The binder covers the exposed edge of a β-sheet and the hydrophobic face beside it on LptC, the periplasmic protein of the lipopolysaccharide export ABC transporter, here from Chlorobiaceae. All structures and changes in binding below are computational predictions, unconfirmed by measurement.

Target sequence: MPSQESWNVTLVVSDNGRTKTIVSARHAAEYRQGEKQEIRLDGGINVQLINRDGSVTLITAGRGIVHDNQDIEAFDNVVIRSADNTVIRTEHISRSSSNRMIRSDKYVTISGPSRTIRGYGFESDDAMKRYRIFHASGEALSK

Starting sequence of the 83-residue minibinder: DLDLDDYELRILAAVDGDLDDPTKRRWVEVTISVAFALALLPGPPTVVDVKVRRLSDRTYDVSYKLVDDGGTSVEVKEEVRLP

The predicted pose of the binder on its target:
Amino acid sequence: MPSQESWNVTLVVSDNGRTKTIVSARHAAEYRQGEKQEIRLDGGINVQLINRDGSVTLITAGRGIVHDNQDIEAFDNVVIRSADNTVIRTEHISRSSSNRMIRSDKYVTISGPSRTIRGYGFESDDAMKRYRIFHASGEALSK
Amino acid sequence: DLDLDDYELRILAAVDGDLDDPTKRRWVEVTISVAFALALLPGPPTVVDVKVRRLSDRTYDVSYKLVDDGGTSVEVKEEVRLP
């Protein structure tokens, strides 16, 4: 049984008055076992990353977990859309609190205006501005 | 820099006085996950601007702001349901 539950949760993260992140979820629940705890988010998760240049990266997923060591995971139809209309799709991502890298070990697609890249594995910085795809293959439209 | 075991944040607030008798006021306890706050904040947060609005007999809108001394803040809005 969860130790606490919340519905229709919104978090707005600001740095010296500048909004940088907006997170929402339909449902959030805290689970405790001894001294360990985790937060489970479900019902759909929406994250807006607002960069200093004003560009917005949108992340959606079906559910997520925040661990007591601050590792974060997101699951179920994870979609990342950047301001340049690059779209990354996978079924799972994680963010390590120790190095702040975002990773997936799952199948991933990256779709842009003129190309699609597929791979198994993905790594990105915390801002989702630079990324690598492992075991990559793809198609590009030659013009 | 942060030790996750050093923090437990609980917000205990009297709900707005919709009761005629002060001794019958209800209290809302909201425990935001310190892990969630620590993932978003570099240091131990201070809670400010707590607002509670009753939606129904056992359901409340709760908002509050978490601030650290480095200038980062998190504004939280959530619906809490009492058992």
């Amino acid at each position: 049984m969860p130790s606490q539950e919340s519905w229709n949760v919104t978090l707005v993260v600001s740095d010296n008055g500048r909004t940088k992140t907006i997170v929402s979820a339909r449902h959030a629940a805290e689970y405790r076992q001894g001294e360990k705890q985790e937060i489970r988010l479900d019902g759909g998760i929406n994250v807006q990353l607002i960069n200093r240049d004003g560009s917005v990266t949108l992340i959606t997923a079906g559910r997520g977990i925040v661990h007591d060591n601050q590792d974060i995971e997101a699951f179920d139809n994870v979609v990342i859309r950047s301001a340049d209309n690059t779209v990354i799709r996978t079924e799972h991502i994680s963010r390590s609190s120790s190095n702040r890298m975002i990773r997936s070990d799952k199948y991933v697609t990256i779709s842009g205006p003129s190309r699609t890249i597929r791979g198994y594995g993905f790594e990105s910085d915390d801002a989702m501005k630079r990324y690598r795809i492992f075991h990559a293959s793809g198609e590009a439209l030659s013009k | 820099d942060l030790d996750l075991d050093d923090y437990e944040l609980r917000i205990l607030a009297a709900v707005d006085g919709d009761l005629d008798d002060p001794t019958k006021r209800r209290w809302v306890e909201v425990t935001i996950s310190v892990a969630f706050a620590l993932a978003l904040l570099p240091g131990p947060p201070t809670v400010v601007d707590v607002k509670v609005r009753r939606l129904s007999d056992r359901t409340y809108d709760v908002s509050y702001k978490l601030v650290d001394d480095g200038g980062t803040s998190v504004e939280v809005k959530e619906e809490v349901r009492l058992p």

The binder's fourth strand pairs with the target's edge strand through backbone hydrogen bonds, from target Trp7 to Asn16. Its second helix lays Phe36 against target Leu11, Val23, Leu41 and Val66, and its Glu8 forms a salt bridge with target Arg32. Each variant is compared with the parent sequence, the best design so far.

There is reason to expect that mutating valine 30 to lysine, leucine 38 to threonine and valine 74 to tyrosine weakens binding. The first two give up faint contacts with target Gln4 and Gln70. Tyr74 packs on target Leu11 and Val13 as valine does, but binder Leu40 loses that valine. The larger ring may crowd the site, though no mutation can be singled out. The starting design remains the parent sequence.

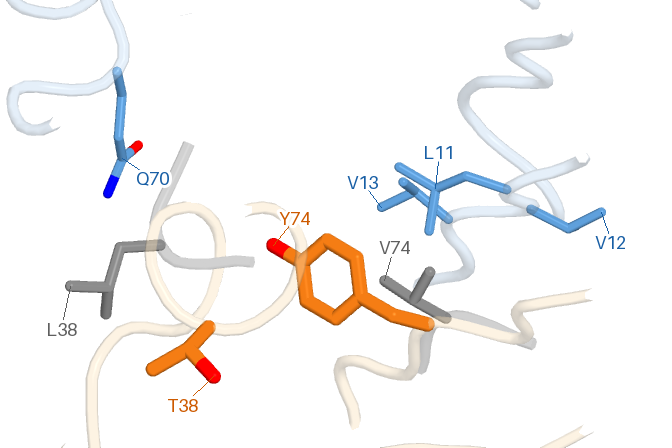
Valine 74 to tyrosine and leucine 38 to threonine near target Leu11, Val12, Val13 and Gln70, with old side chains gray, new ones orange and target residues blue. Throughout, dashed lines are the polar contacts of just the one model drawn; the text follows the consensus of the predictions, so the two can differ.

The glutamate 75 to isoleucine variant is predicted to match the parent's binding, and is not kept. Both residues bond to target Val12 through the backbone, which probably explains why such different side chains are interchangeable.

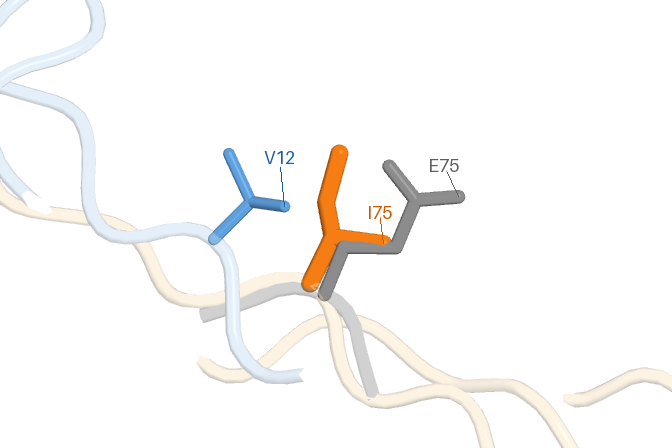
Glutamate 75 to isoleucine beside target Val12.

As for glutamate 79 to aspartate, the modelled binder ends up binding about as well as before. The shorter acid still pairs with and packs on target Trp7, and still hydrogen-bonds to target Asn8. The parent stands.

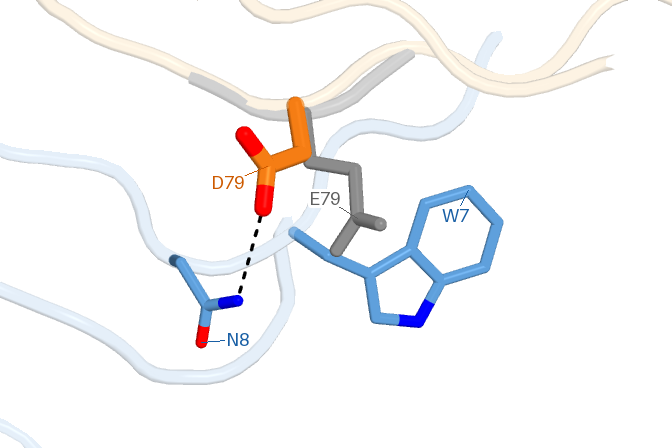
Glutamate 79 to aspartate with target Trp7 and Asn8.

If you mutate leucine 4 to valine, phenylalanine 36 to tyrosine and glutamate 78 to arginine, predicted binding stays put. Position 4 makes no lasting contact either way. The binder shifts, and Tyr36 leaves the hydrophobic patch, only grazing target Gln70. Arg78 retains the hydrogen bond to target Ser6 and adds one to target Gln4. Gains and losses may cancel, and nothing is carried forward.

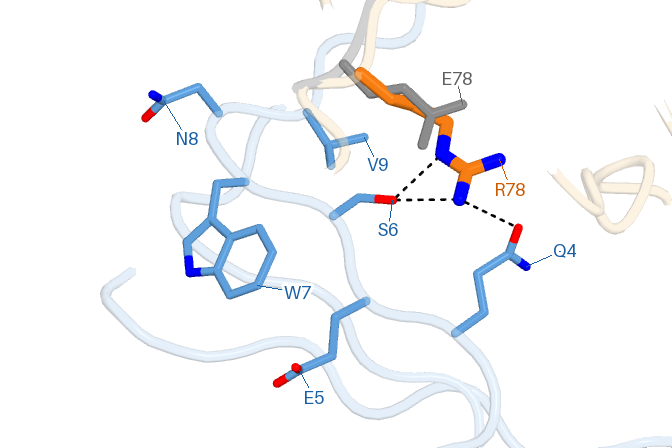
Glutamate 78 to arginine beside target Gln4 through Val9.

Mutating leucine 4 to phenylalanine, glutamate 8 to aspartate and glutamate 79 to aspartate basically leaves computed binding as it was. Phe4 stays off the target, and Asp79 preserves the existing contacts. Asp8 seems too short for the salt bridge to target Arg32, so that bridge may matter little, or be offset by binder Val76 settling on target Leu11. The parent is unchanged.

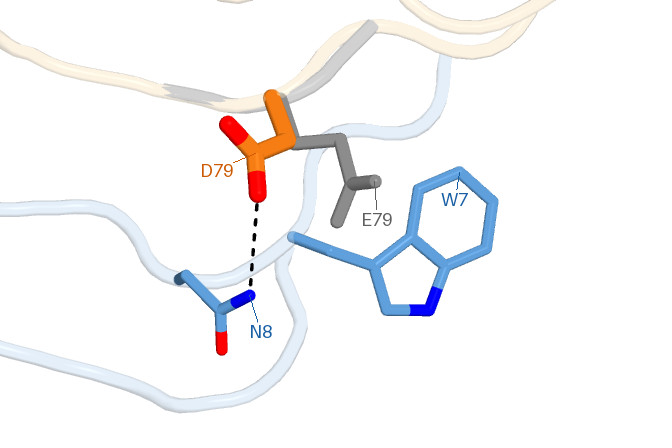
Glutamate 79 to aspartate next to target Trp7 and Asn8.

The variant with leucine 4 to alanine, threonine 31 to phenylalanine and serine 73 to threonine is expected to bind about the same. Phe31 trades a backbone hydrogen bond to target Gln4 for packing on target Gln4 and Glu30, apparently an even exchange. Ala4 is out of contact, and Thr73 keeps the backbone pairing with target Ser14. This set is also left behind.

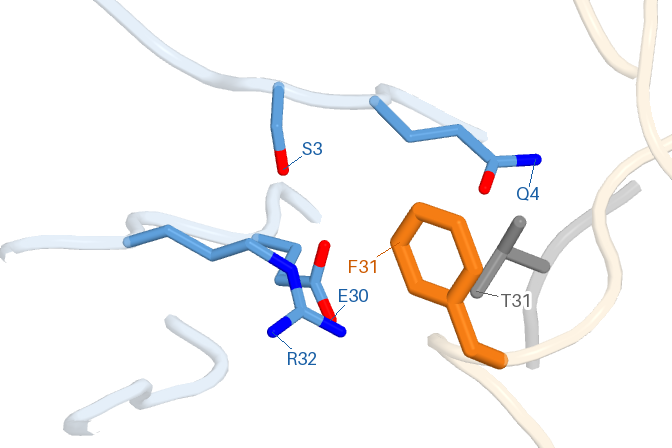
Threonine 31 to phenylalanine among target Ser3, Gln4, Glu30 and Arg32.

Weaker binding is expected from leucine 4 to glutamate, leucine 38 to phenylalanine and arginine 81 to leucine, so the parent stays. Position 4 remains off the target, position 38 still brushes target Gln70, and position 81 still packs on target Trp7. Leucine cannot offer an aromatic ring the cation–π attraction that arginine can, but the contacts themselves do not explain the decline.

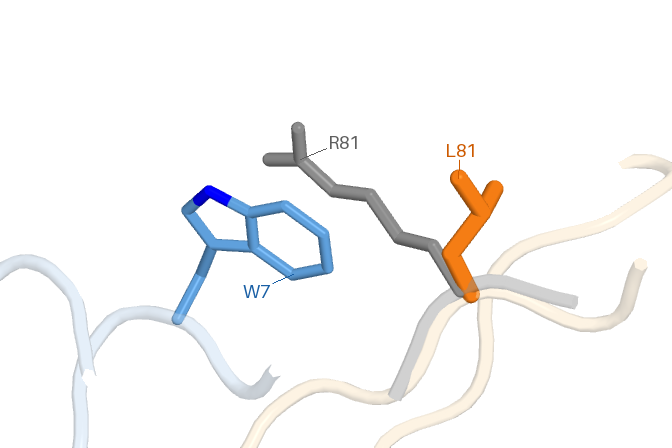
Arginine 81 to leucine against target Trp7.

The phenylalanine 36 to glutamate variant loses predicted strength and is dropped. Of the ring's partners, target Leu11, Val23, Leu41 and Val66, glutamate retains only Leu11. Holding a charged group against a hydrophobic surface means stripping away its water, which is a likely cost here.

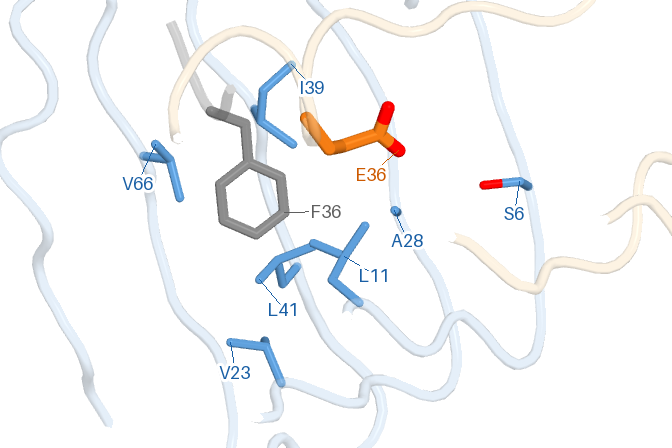
Phenylalanine 36 to glutamate with the surrounding target residues, including Leu11, Val23, Leu41 and Val66.

With leucine 4 to lysine, alanine 35 to valine and leucine 38 to methionine, the binder ends up with similar predicted affinity. It shifts, and Val35 packs on target Gln37 and Ile39, where alanine only skims the surface. Lys4 has no steady partner, and Met38 remains at the fringe of target Gln70. The added packing brings no evident benefit, and the parent is retained.

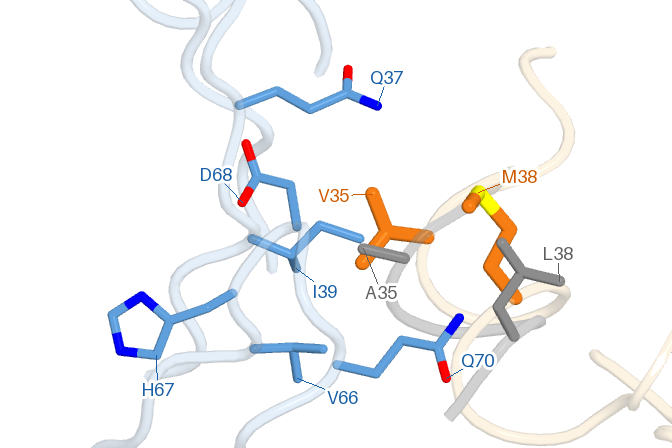
Alanine 35 to valine and leucine 38 to methionine near target Gln37, Ile39, Val66 and Gln70.

If you mutate phenylalanine 36 to glutamine, predicted binding goes up. Glutamine abandons the hydrophobic patch and makes no steady contact. The binder repositions, with its Thr31 packing on and hydrogen-bonding to target Gln4, and its Ser33 hydrogen-bonding to target Glu30. The gain therefore seems to come from the new pose. Removing the ring is not enough, since glutamate stays against target Leu11 and fares worse. This variant becomes the parent sequence.

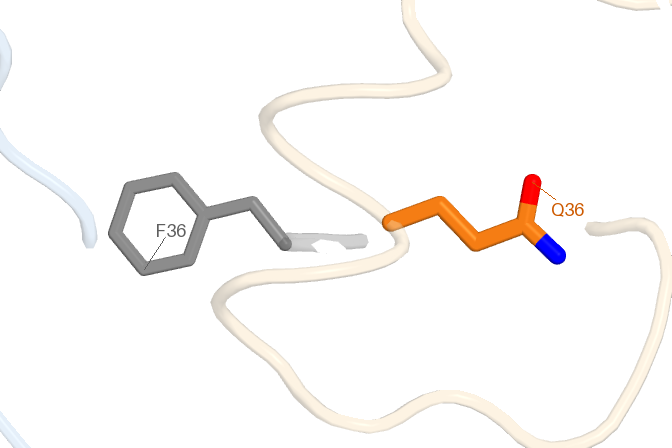
Phenylalanine 36 to glutamine, with the old binder laid onto the new pose and no target residue close enough to be drawn.

Together, valine 34 to isoleucine, threonine 72 to valine and serine 73 to threonine boost computed binding. Where Val34 reaches only target Ile39, the larger isoleucine also packs on target Gln4, Ala28, Ala29 and Glu30. Val72 gives up a hydrogen bond to target Asp15, while Thr73 keeps its pairing with target Ser14. The broader packing is a plausible cause, though it is not isolated. All three mutations are carried forward.

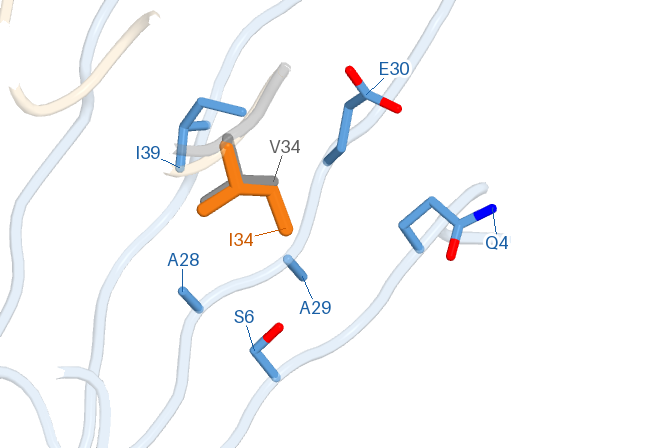
Valine 34 to isoleucine among target Gln4, Ser6, Ala28, Ala29, Glu30 and Ile39.

The variant with serine 33 to tyrosine, isoleucine 34 to threonine and leucine 40 to arginine is predicted to bind worse. Tyr33 exchanges the hydrogen bond to target Glu30 for packing on target Gln37 and Ile39 and a bond to the backbone of target Asp68. Thr34 holds only target Ile39. Arg40 leaves target Gln70 and Ile72 and lies against target Arg95. Lost packing and like-charge repulsion could both contribute, and the parent stands.

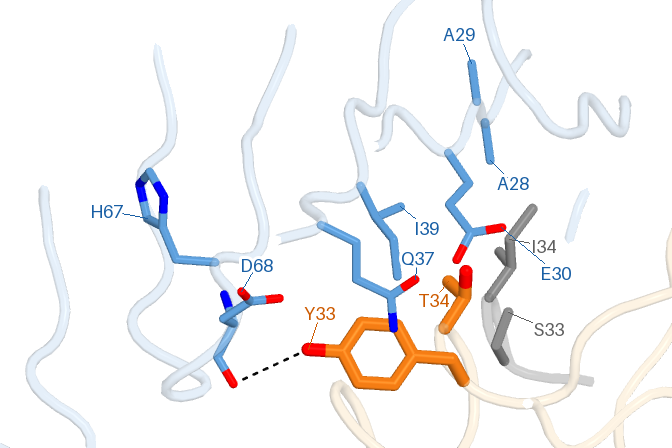
Serine 33 to tyrosine and isoleucine 34 to threonine near target Glu30, Gln37, Ile39 and Asp68.

There is reason to expect stronger binding from aspartate 20 to glutamate, threonine 23 to lysine and alanine 35 to leucine. The first two sit in a loop without steady target contacts. Leu35 packs on target Leu11, which alanine hardly reaches. The pose moves again: binder Ser33 loses target Glu30, and binder Arg25 now forms a salt bridge with it, while also packing on the like-charged target Arg32. Both the leucine and the bridge may help. This variant is the new parent sequence.

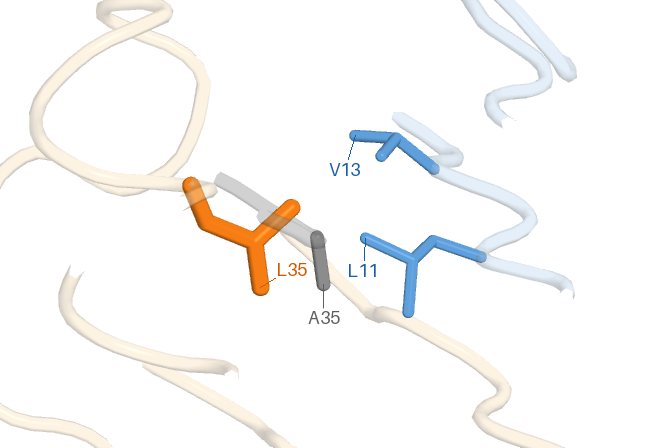
Alanine 35 to leucine beside target Leu11 and Val13, with the old binder laid onto the new pose.

The glutamate 78 to asparagine variant suffers a large loss of predicted strength and is discarded. Asparagine still packs on target Ser6 and Val9 but no longer hydrogen-bonds to Ser6. The binder shifts, and its Arg25 loses target Glu30 and Arg32. Since arginine at position 78 keeps the Ser6 bond in an earlier variant, reach may matter more than charge.

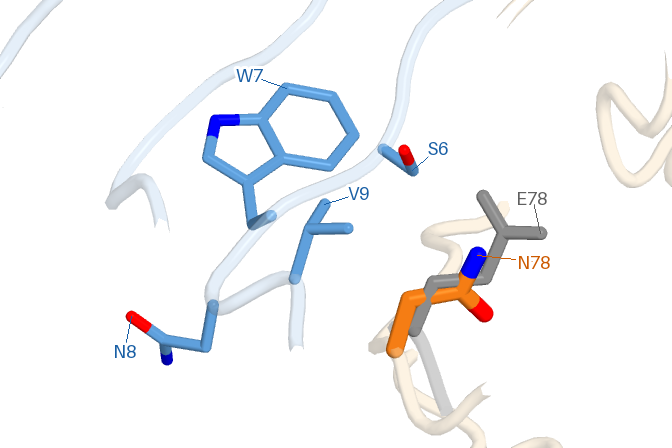
Glutamate 78 to asparagine beside target Ser6, Trp7, Asn8 and Val9.

As for arginine 25 to glutamine, alanine 39 to methionine and glycine 71 to aspartate, the binder is expected to end up binding far worse. Neutral Gln25 loses the salt bridge and leaves the target, and in the shifted pose binder Trp27 and Val30 release target Gln4. Met39 gains contacts with target Gln70, and Asp71 adds packing on target Asn16, but these apparently cannot compensate. The lost bridge is a likely contributor, though three mutations arrive together. None is kept.

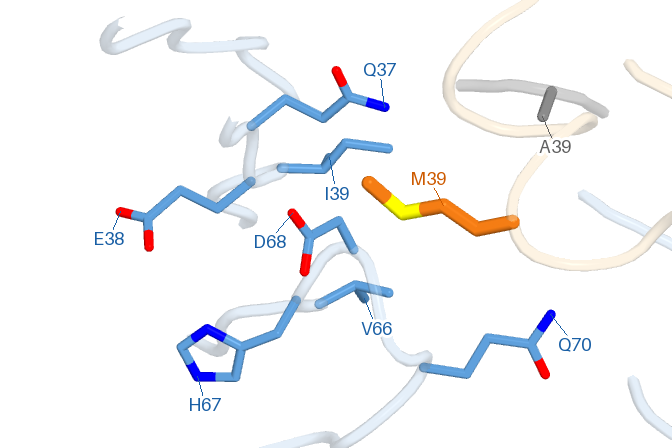
Alanine 39 to methionine near target Gln37, Ile39, Val66 and Gln70, with the old binder laid onto the new pose.

If you mutate arginine 26 to glutamate, predicted binding falls sharply. Arg26 only grazes target Gln4, and glutamate has no steady contact, yet neighboring Arg25 loses its hold on target Glu30 and Arg32. The effect appears indirect: the new negative charge may compete for Arg25 or reshape the loop. The parent is retained.

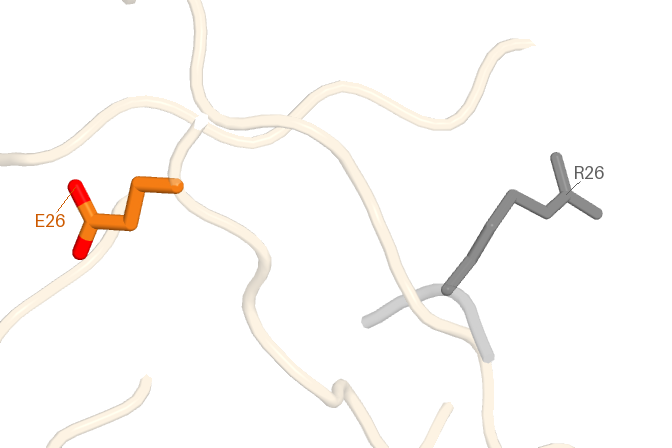
Arginine 26 to glutamate, with the old binder laid onto the new pose and no target residue near enough to be drawn.

The best design overall carries Glu20, Lys23, Ile34, Leu35, Gln36, Val72 and Thr73. It is predicted to bind far better than the starting design, with a confidently modelled interface.

Final sequence: DLDLDDYELRILAAVDGDLEDPKKRRWVEVTISILQALALLPGPPTVVDVKVRRLSDRTYDVSYKLVDDGGVTVEVKEEVRLP

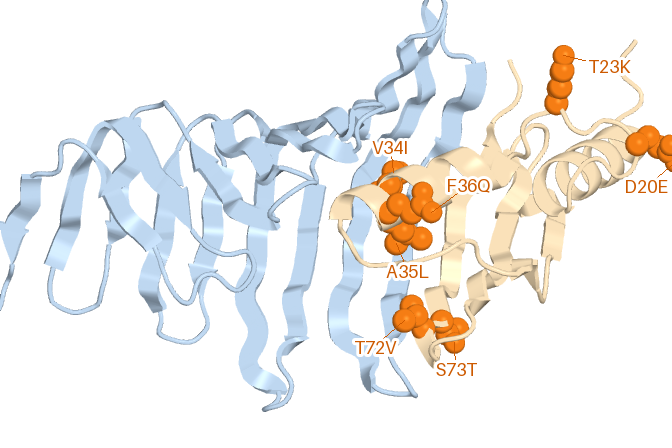
The final complex, with the target pale blue, the binder pale orange and side chains that differ from the start as orange spheres.

For this target, the predictions favor a strand that pairs with the exposed sheet edge through binder positions 71, 73, 75, 77 and 79. Side chains at 73, 75 and 79 tolerate some change, whereas position 78 seems to need a long polar side chain that hydrogen-bonds to target Ser6. Beside the strand, they favor aliphatic packing: binder Leu35 and Val76 on target Leu11, Val74 and Leu40 on target Val13, Ile34 on target Ile39, and Leu38 on target Ile72. Position 36 does best as a neutral glutamine clear of the target. The modelled pose is completed by binder Arg25 pairing with target Glu30, Trp27 on target Gln4 and Arg81 on target Trp7. The predictions argue against glutamate at 26 or 36, asparagine at 78 and, less certainly, a positive charge facing target Arg95. Above all, they favor preserving the Arg25 salt bridge, which is missing in every variant with a large predicted loss.